Interviewer: A glutamate on one of the target's helices lies near a loop lysine, and a binder tyrosine hydrogen-bonds to both. The target is a PBECR4 domain-containing protein from Staphylococcaceae, possibly just one domain of it: MNKYYIINSLNEIDLQMVVNDYLESFTKERLLIHTTYEKLKEFEIRFSKRDIHHLLGFHKVINKNNHATKTLQSILEGNLTIKEMRKHPNFGEIKNRLLNYNFLHKCFIDKKIKLCVIPKEKNKNPQKLEVVFIDHHNDIRMLLGLKMDCSKKYYVPATMYQMNDSSVYNRTKRTNITSIEWKPY

The starting binder is a nanobody, numbered sequentially along its chain: EVQLVESGGGLVQAGDSLRLSCTASGRSFYIYLMAWFRQAPGKEREFVSVIRVYTDKTDYADSVRGRFSISADSAKNTVYLQMNSLKPEDTAVYYCAVNQKPVKFLLRRPSDYDHWGQGTQVTVSS

Designer: Those are the target's Glu24 and Lys28, and the binder's Tyr54. Every structure and binding effect here is computed, not measured. Mutations are always in the binder, and each round is compared with the parent, the best design so far.

Interviewer: First come p.Ser28Thr in CDR1 and p.Val53Arg in CDR2, where neither original residue makes steady contact. Do they weaken binding?

Designer: No, they are predicted to strengthen it, and both enter the parent. Thr28 hydrogen-bonds to target Glu24, and Arg53 forms a salt bridge with it. Engaging that carboxylate probably outweighs placing arginine near the target's positive Lys28, though the credit can't be divided.

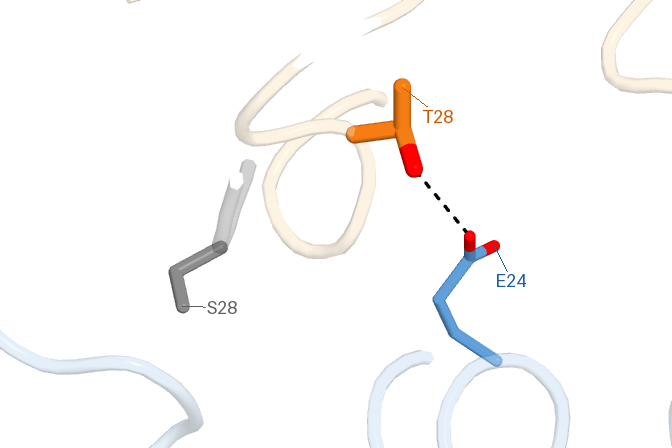
The p.Ser28Thr site beside target Glu24, with the old side chain gray, the new one orange and target residues blue. The close-ups each come from a single predicted structure, whose polar contacts are dashed; the text follows the consensus of the predictions, so the two can differ.

Interviewer: Binder Arg52 rests against target Glu77, while Tyr54 lies on Asn20 and Leu23 and bonds to Glu24 and Lys28. Do p.Arg52Asn and p.Tyr54Phe improve binding?

Designer: No, predicted binding is far worse, with no reliable placement of the binder. The pair removes a positive charge beside a glutamate and a hydrogen-bonding hydroxyl; either loss could matter.

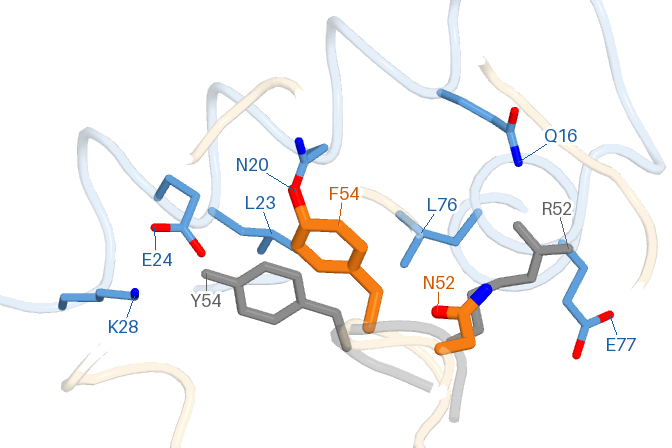
Mutations p.Tyr54Phe and p.Arg52Asn, with target Asn20, Leu23, Glu24, Lys28 and Glu77.

Interviewer: Next, p.Tyr54Phe comes with p.Tyr32Leu, p.Asp56Gly and p.Lys104Thr. Binder Tyr32 covers target Gln16, Met17 and Asn20, Asp56 sits near the like-charged Glu77, and Lys104 grazes Glu77, Gly78 and Asn79. Should I prioritize this set?

Designer: No, predicted binding falls. Leu32 and Thr104 keep their predecessors' contacts, and Gly56 has no steady partner. Phe54 still lies against the helix but cannot hydrogen-bond to Glu24 or Lys28, a plausible cause among these changes.

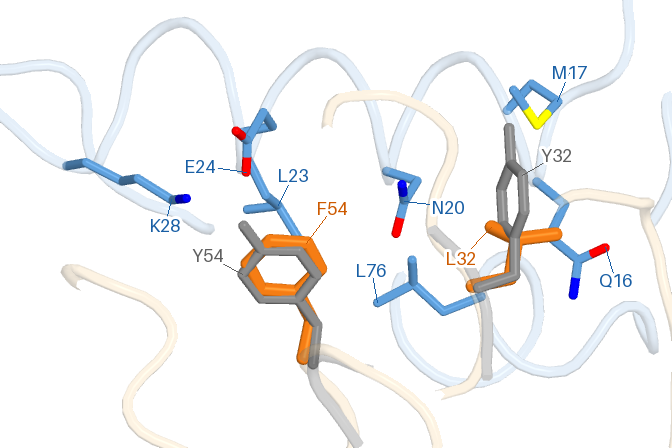
Mutations p.Tyr54Phe and p.Tyr32Leu, with target Gln16, Met17, Asn20, Leu23, Glu24 and Lys28.

Interviewer: Take p.Tyr30Phe, p.Arg52Lys, p.Tyr54Glu and p.Pro102Glu. Besides the CDR2 contacts just discussed, binder Tyr30 brushes target Asn2, Tyr4, Tyr5 and Met17, and Pro102 sits on Asp14, Gln16 and Met17. Good idea or bad?

Designer: Bad; predicted affinity drops sharply, and no dependable pose emerges. The new glutamates may be repelled by target Glu24 and Asp14, and lysine lacks arginine's broad hydrogen-bonding tip.

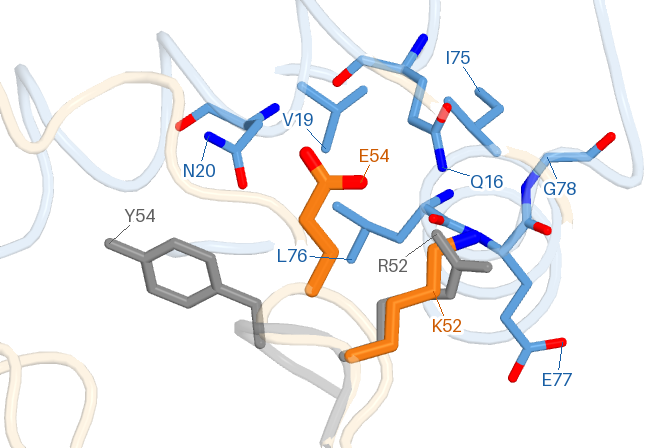
Mutations p.Tyr54Glu and p.Arg52Lys overlaid on the parent's pose, with target Gln16, Asn20, Leu76 and Glu77.

Interviewer: Binder Thr55 nestles against target Gln73 and Leu76, near Arg52's contact with Glu77. After p.Arg52Thr and p.Thr55Asn, does the binder attach better?

Designer: No, it is expected to attach much less well, and its position becomes uncertain. Threonine probably lacks arginine's reach, while asparagine gives up a methyl group suited to a leucine neighbour.

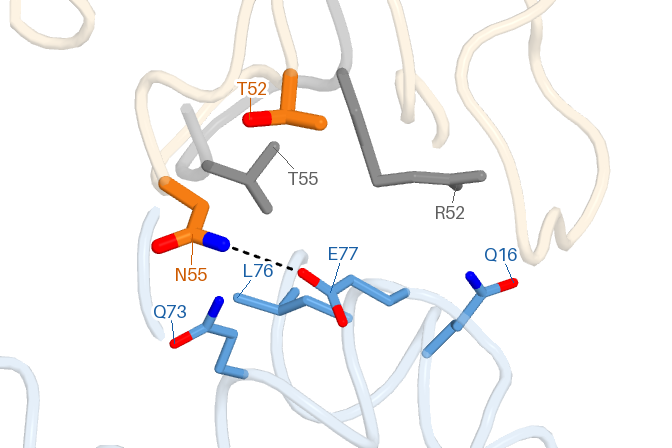
Mutations p.Thr55Asn and p.Arg52Thr, with target Gln73, Leu76 and Glu77.

Interviewer: Binder Tyr30 only skims the target's N-terminal stretch and Met17, and Asp56 is still near Glu77. Is binding lost with p.Tyr30Lys and p.Asp56Gly?

Designer: No, the prediction shows a gain, and both carry forward. Neither new residue makes steady contact, but binder Phe29 now meets target Tyr5, and Thr55 gains a backbone hydrogen bond with Gln73. Relieving repulsion from Glu77 may help, although Gly56 also appeared in a losing set.

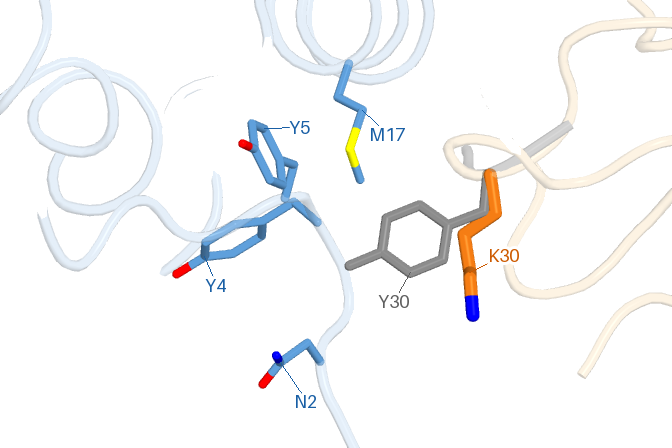
The p.Tyr30Lys site, with target Asn2, Tyr4, Tyr5 and Met17.

Interviewer: Binder Lys57 leans on target Glu77, and Val103 in CDR3 has a backbone hydrogen bond with Gln16. Do p.Lys57Tyr and p.Val103Ile weaken binding?

Designer: Yes, greatly, in the prediction, leaving no trustworthy pose. Tyrosine removes a positive charge near Glu77, and the larger isoleucine might crowd the backbone's approach to Gln16.

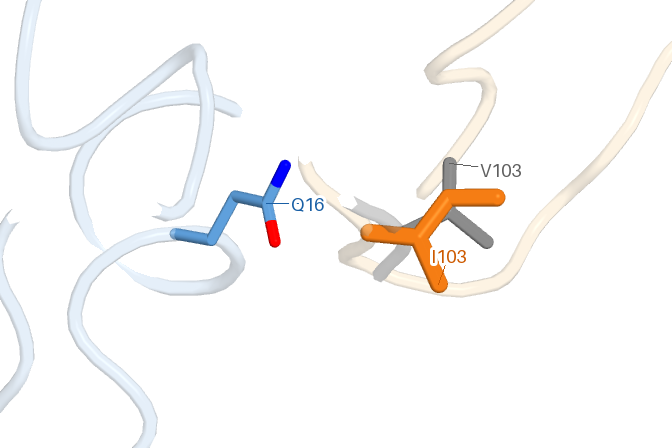
Mutation p.Val103Ile overlaid on the parent's pose, beside target Gln16.

Interviewer: Binder Tyr54 now touches target Leu23, bonds to Glu24 and Lys28, and has a backbone bond with Lys49. Lys104 still grazes the Glu77 to Asn79 stretch. Do p.Tyr54Val and p.Lys104Thr improve binding?

Designer: No, modelled binding is much worse, without a settled pose. Valine has neither ring nor hydroxyl, so I suspect position 54, though Thr104 is never tested alone.

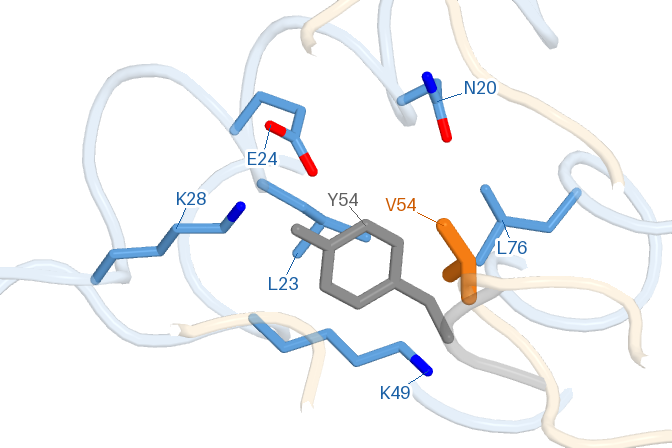
Mutation p.Tyr54Val overlaid on the parent's pose, with target Leu23, Glu24, Lys28 and Lys49.

Interviewer: Consider p.Arg27Gln, p.Tyr32Asp, p.Arg53Asp and p.Thr55Lys. Binder Arg27 touches target Met1 and bonds to Asn2's backbone, Tyr32 covers the helix around Met17, Arg53 pairs with Glu24, and Thr55 meets Gln73 and Leu76. Worth prioritizing?

Designer: No, computed binding falls steeply and the placement is unreliable. Asp53 would face Glu24 with the same charge, while Asp32 and Lys55 would bring charges against the greasy Met17 and Leu76. Any could contribute.

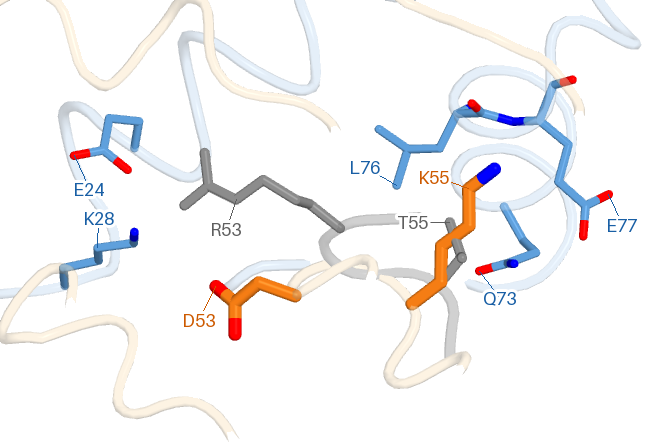
Mutations p.Thr55Lys and p.Arg53Asp, with target Glu24, Lys28, Gln73 and Leu76.

Interviewer: Binder Ile31 has a backbone hydrogen bond with target Asn20, and Tyr54, Thr55 and Val103 keep their contacts. Are p.Ile31Leu, p.Tyr54Asp, p.Thr55Ser and p.Val103Ile a good idea or bad?

Designer: Bad; predicted affinity plunges, and no convincing complex forms. The other changes look conservative, so aspartate replacing a ring beside Glu24 is the obvious suspect, but Ile103 has also accompanied a large loss before.

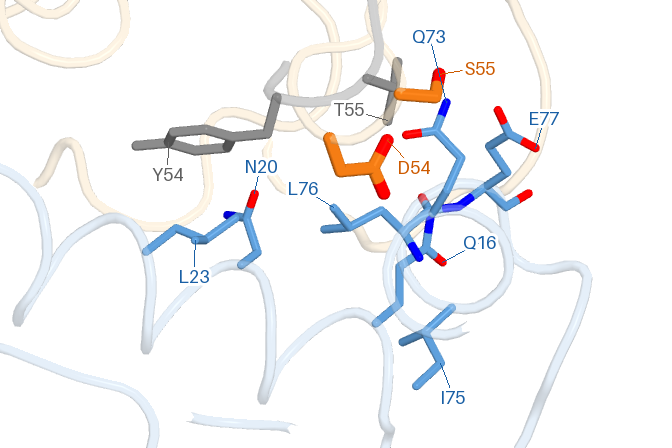
Mutations p.Tyr54Asp and p.Thr55Ser overlaid on the parent's pose, with target Asn20, Leu23, Gln73 and Leu76.

Interviewer: Binder Thr28 bonds to target Glu24, while Arg52 touches Glu77 and bonds to Leu76's backbone. Does the binder attach better after p.Thr28Glu and p.Arg52Phe?

Designer: No, it is predicted to attach far less well, and in a different pose. Glu28 makes a backbone hydrogen bond with target Glu29 despite their like charges, and Phe52 finds no steady partner. Losing hydrogen-bond donors at both positions may undo the original arrangement.

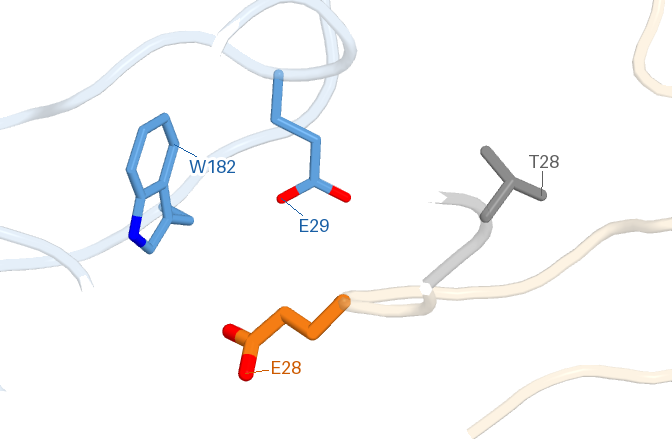
Mutation p.Thr28Glu with the parent overlaid on the new pose, showing target Glu29 and Trp182.

Interviewer: Now p.Tyr32Ile, p.Gln100Thr, p.Val103Thr and p.Ser111Glu. Binder Tyr32 covers target Gln16, Met17 and Asn20, Val103 bonds to Gln16, and Gln100 and Ser111 have no steady contact. Is binding lost?

Designer: No, predicted binding rises, and all four join the parent. Ile32 and Thr103 preserve the old contacts, Thr100 just reaches Met17, and Glu111 stays clear. Elsewhere, binder Asn77 gains a hydrogen bond to Glu24, and Lys104 settles on Gly78. The fit may be subtly better, but the contacts single out no mutation.

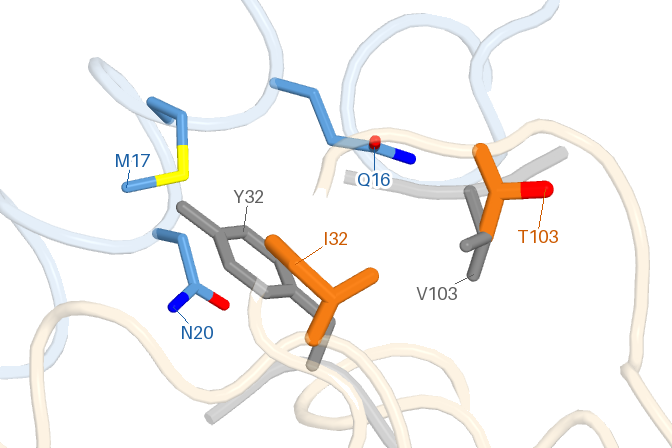
Mutations p.Tyr32Ile and p.Val103Thr, with target Gln16, Met17 and Asn20.

Interviewer: Binder Ile31 still bonds to target Asn20, and Arg53 to Glu24. Do p.Ile31Arg and p.Arg53Lys weaken binding?

Designer: Yes, the predicted loss is large, with no credible pose. Lysine keeps the charge but may miss arginine's salt-bridge geometry, and a long, charged residue at 31 could disturb CDR1.

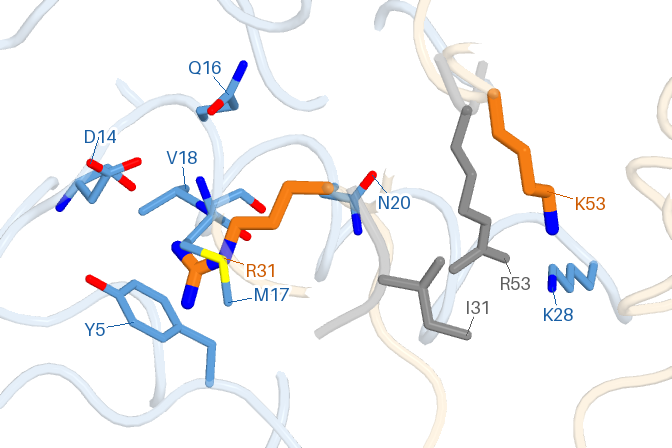
Mutations p.Ile31Arg and p.Arg53Lys overlaid on the parent's pose, with target Gln16, Met17, Asn20 and Lys28.

Interviewer: The binder's Arg27, Arg52 and Arg53 hold target Asn2, Leu76 and Glu24 respectively, and Ile32 lies by Met17. Do p.Arg27Thr, p.Ile32Leu, p.Arg52Leu and p.Arg53Gly improve binding?

Designer: No, they make computed binding far worse and leave the pose unresolved. Stripping those arginines' charges and hydrogen bonds probably matters more than the leucine at 32, which kept its helix contacts earlier.

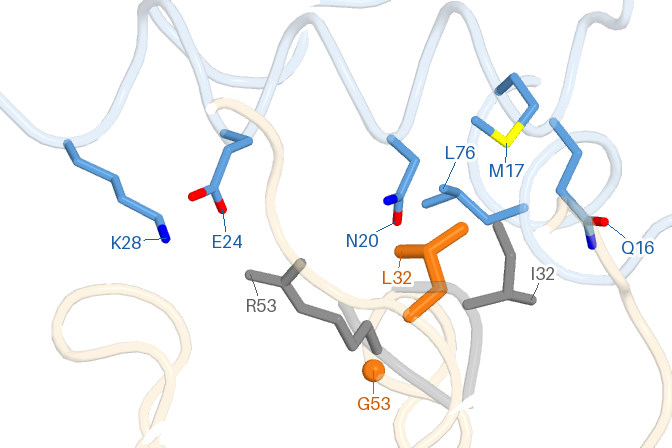
Mutations p.Ile32Leu and p.Arg53Gly overlaid on the parent's pose, with target Gln16, Met17, Asn20 and Glu24.

Interviewer: Binder Thr28 bonds to target Glu24, Lys30 now touches Met17, Pro102 sits on Asp14 and Met17, and Lys104 on Gly78. Should I prioritize p.Thr28Lys, p.Lys30Pro, p.Pro102Asn and p.Lys104His?

Designer: No, expected binding falls a long way, and the binder has no clear placement. Adding a proline to CDR1 and removing one from CDR3 could reshape both loops, though the cause remains open.

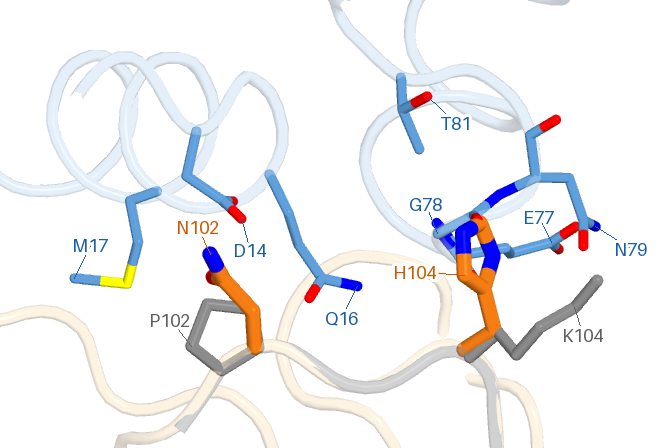
Mutations p.Lys104His and p.Pro102Asn overlaid on the parent's pose, with target Asp14, Met17 and Gly78.

Interviewer: What about p.Arg52Trp, p.Arg53Trp, p.Thr58Ser and p.Thr103Ser? The arginines hold target Leu76, Glu77 and Glu24, Thr103 bonds to Gln16, and Thr58 has no steady partner. Good idea or bad?

Designer: Bad; modelled affinity drops heavily. Trp52 touches Glu77 without bonding to Leu76, and Trp53 only grazes Glu24. Ser103 keeps its bond and Ser58 stays clear, but binder Thr55 loses its bond with Gln73, and Lys57 leaves Glu77. Bulk seems a poor substitute for charge here.

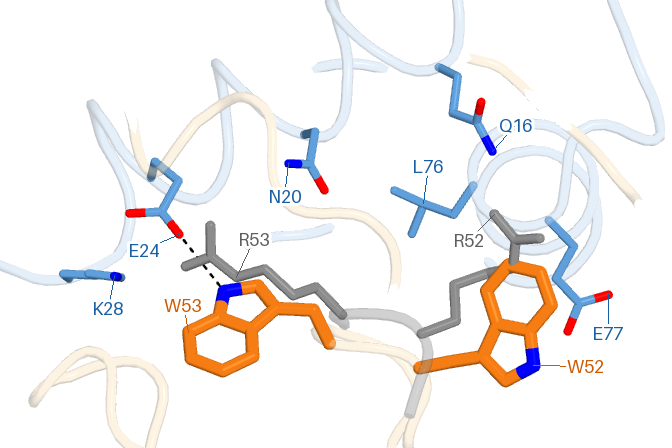
Mutations p.Arg52Trp and p.Arg53Trp, with target Glu24, Lys28, Leu76 and Glu77.

Interviewer: Binder Arg52 has those same partners, and Thr100 lightly touches target Met17. After p.Arg52Asn and p.Thr100Gln, does the binder attach better?

Designer: No, it is predicted to attach far less well. Gln100, the original residue, also brushes Met17. Asn52 keeps the bond to Leu76's backbone but loses Glu77, and Thr55's bond with Gln73 goes too. That suggests the Leu76 bond alone is insufficient, although the reversion may contribute.

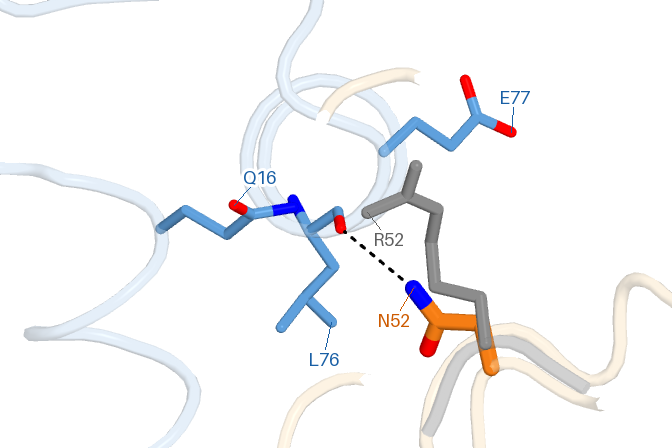
Mutation p.Arg52Asn, with target Gln16, Leu76 and Glu77.

Interviewer: Which design comes out best, then?

Designer: The parent from round twelve, carrying p.Ser28Thr, p.Tyr30Lys, p.Tyr32Ile, p.Val53Arg, p.Asp56Gly, p.Gln100Thr, p.Val103Thr and p.Ser111Glu. It is predicted to bind far better than the start, with a confidently modelled interface: EVQLVESGGGLVQAGDSLRLSCTASGRTFKIILMAWFRQAPGKEREFVSVIRRYTGKTDYADSVRGRFSISADSAKNTVYLQMNSLKPEDTAVYYCAVNTKPTKFLLRRPEDYDHWGQGTQVTVSS

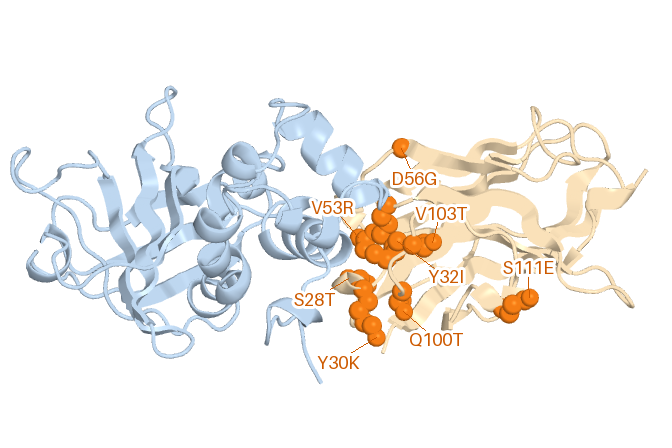
The final complex, with the target pale blue, the binder pale orange and changed side chains as orange spheres.

Interviewer: What does this target want from a binder?

Designer: The predictions favor surrounding target Glu24 with hydrogen-bond donors: binder Thr28, Arg53, Tyr54 and framework Asn77. Tyr54 also offers a ring to Asn20 and Leu23 and a bond to Lys28. Around target Leu76 and Glu77, they favor Arg52 and Lys57 for positive charge, a compact Thr55, and glycine over aspartate at 56.

Along the target's Gln16 to Asn20 stretch, they favor nonpolar Ile32 and Pro102, with backbone bonds from Ile31 and a modestly sized residue at 103. Binder Arg27 and Phe29 cover the target's N-terminal segment.

They disfavor acidic residues facing Glu24, and every variant replacing Arg52, Arg53 or Tyr54 loses predicted binding, even with lysine for arginine or phenylalanine for tyrosine. Since mutations always come in groups, each position's role remains an inference.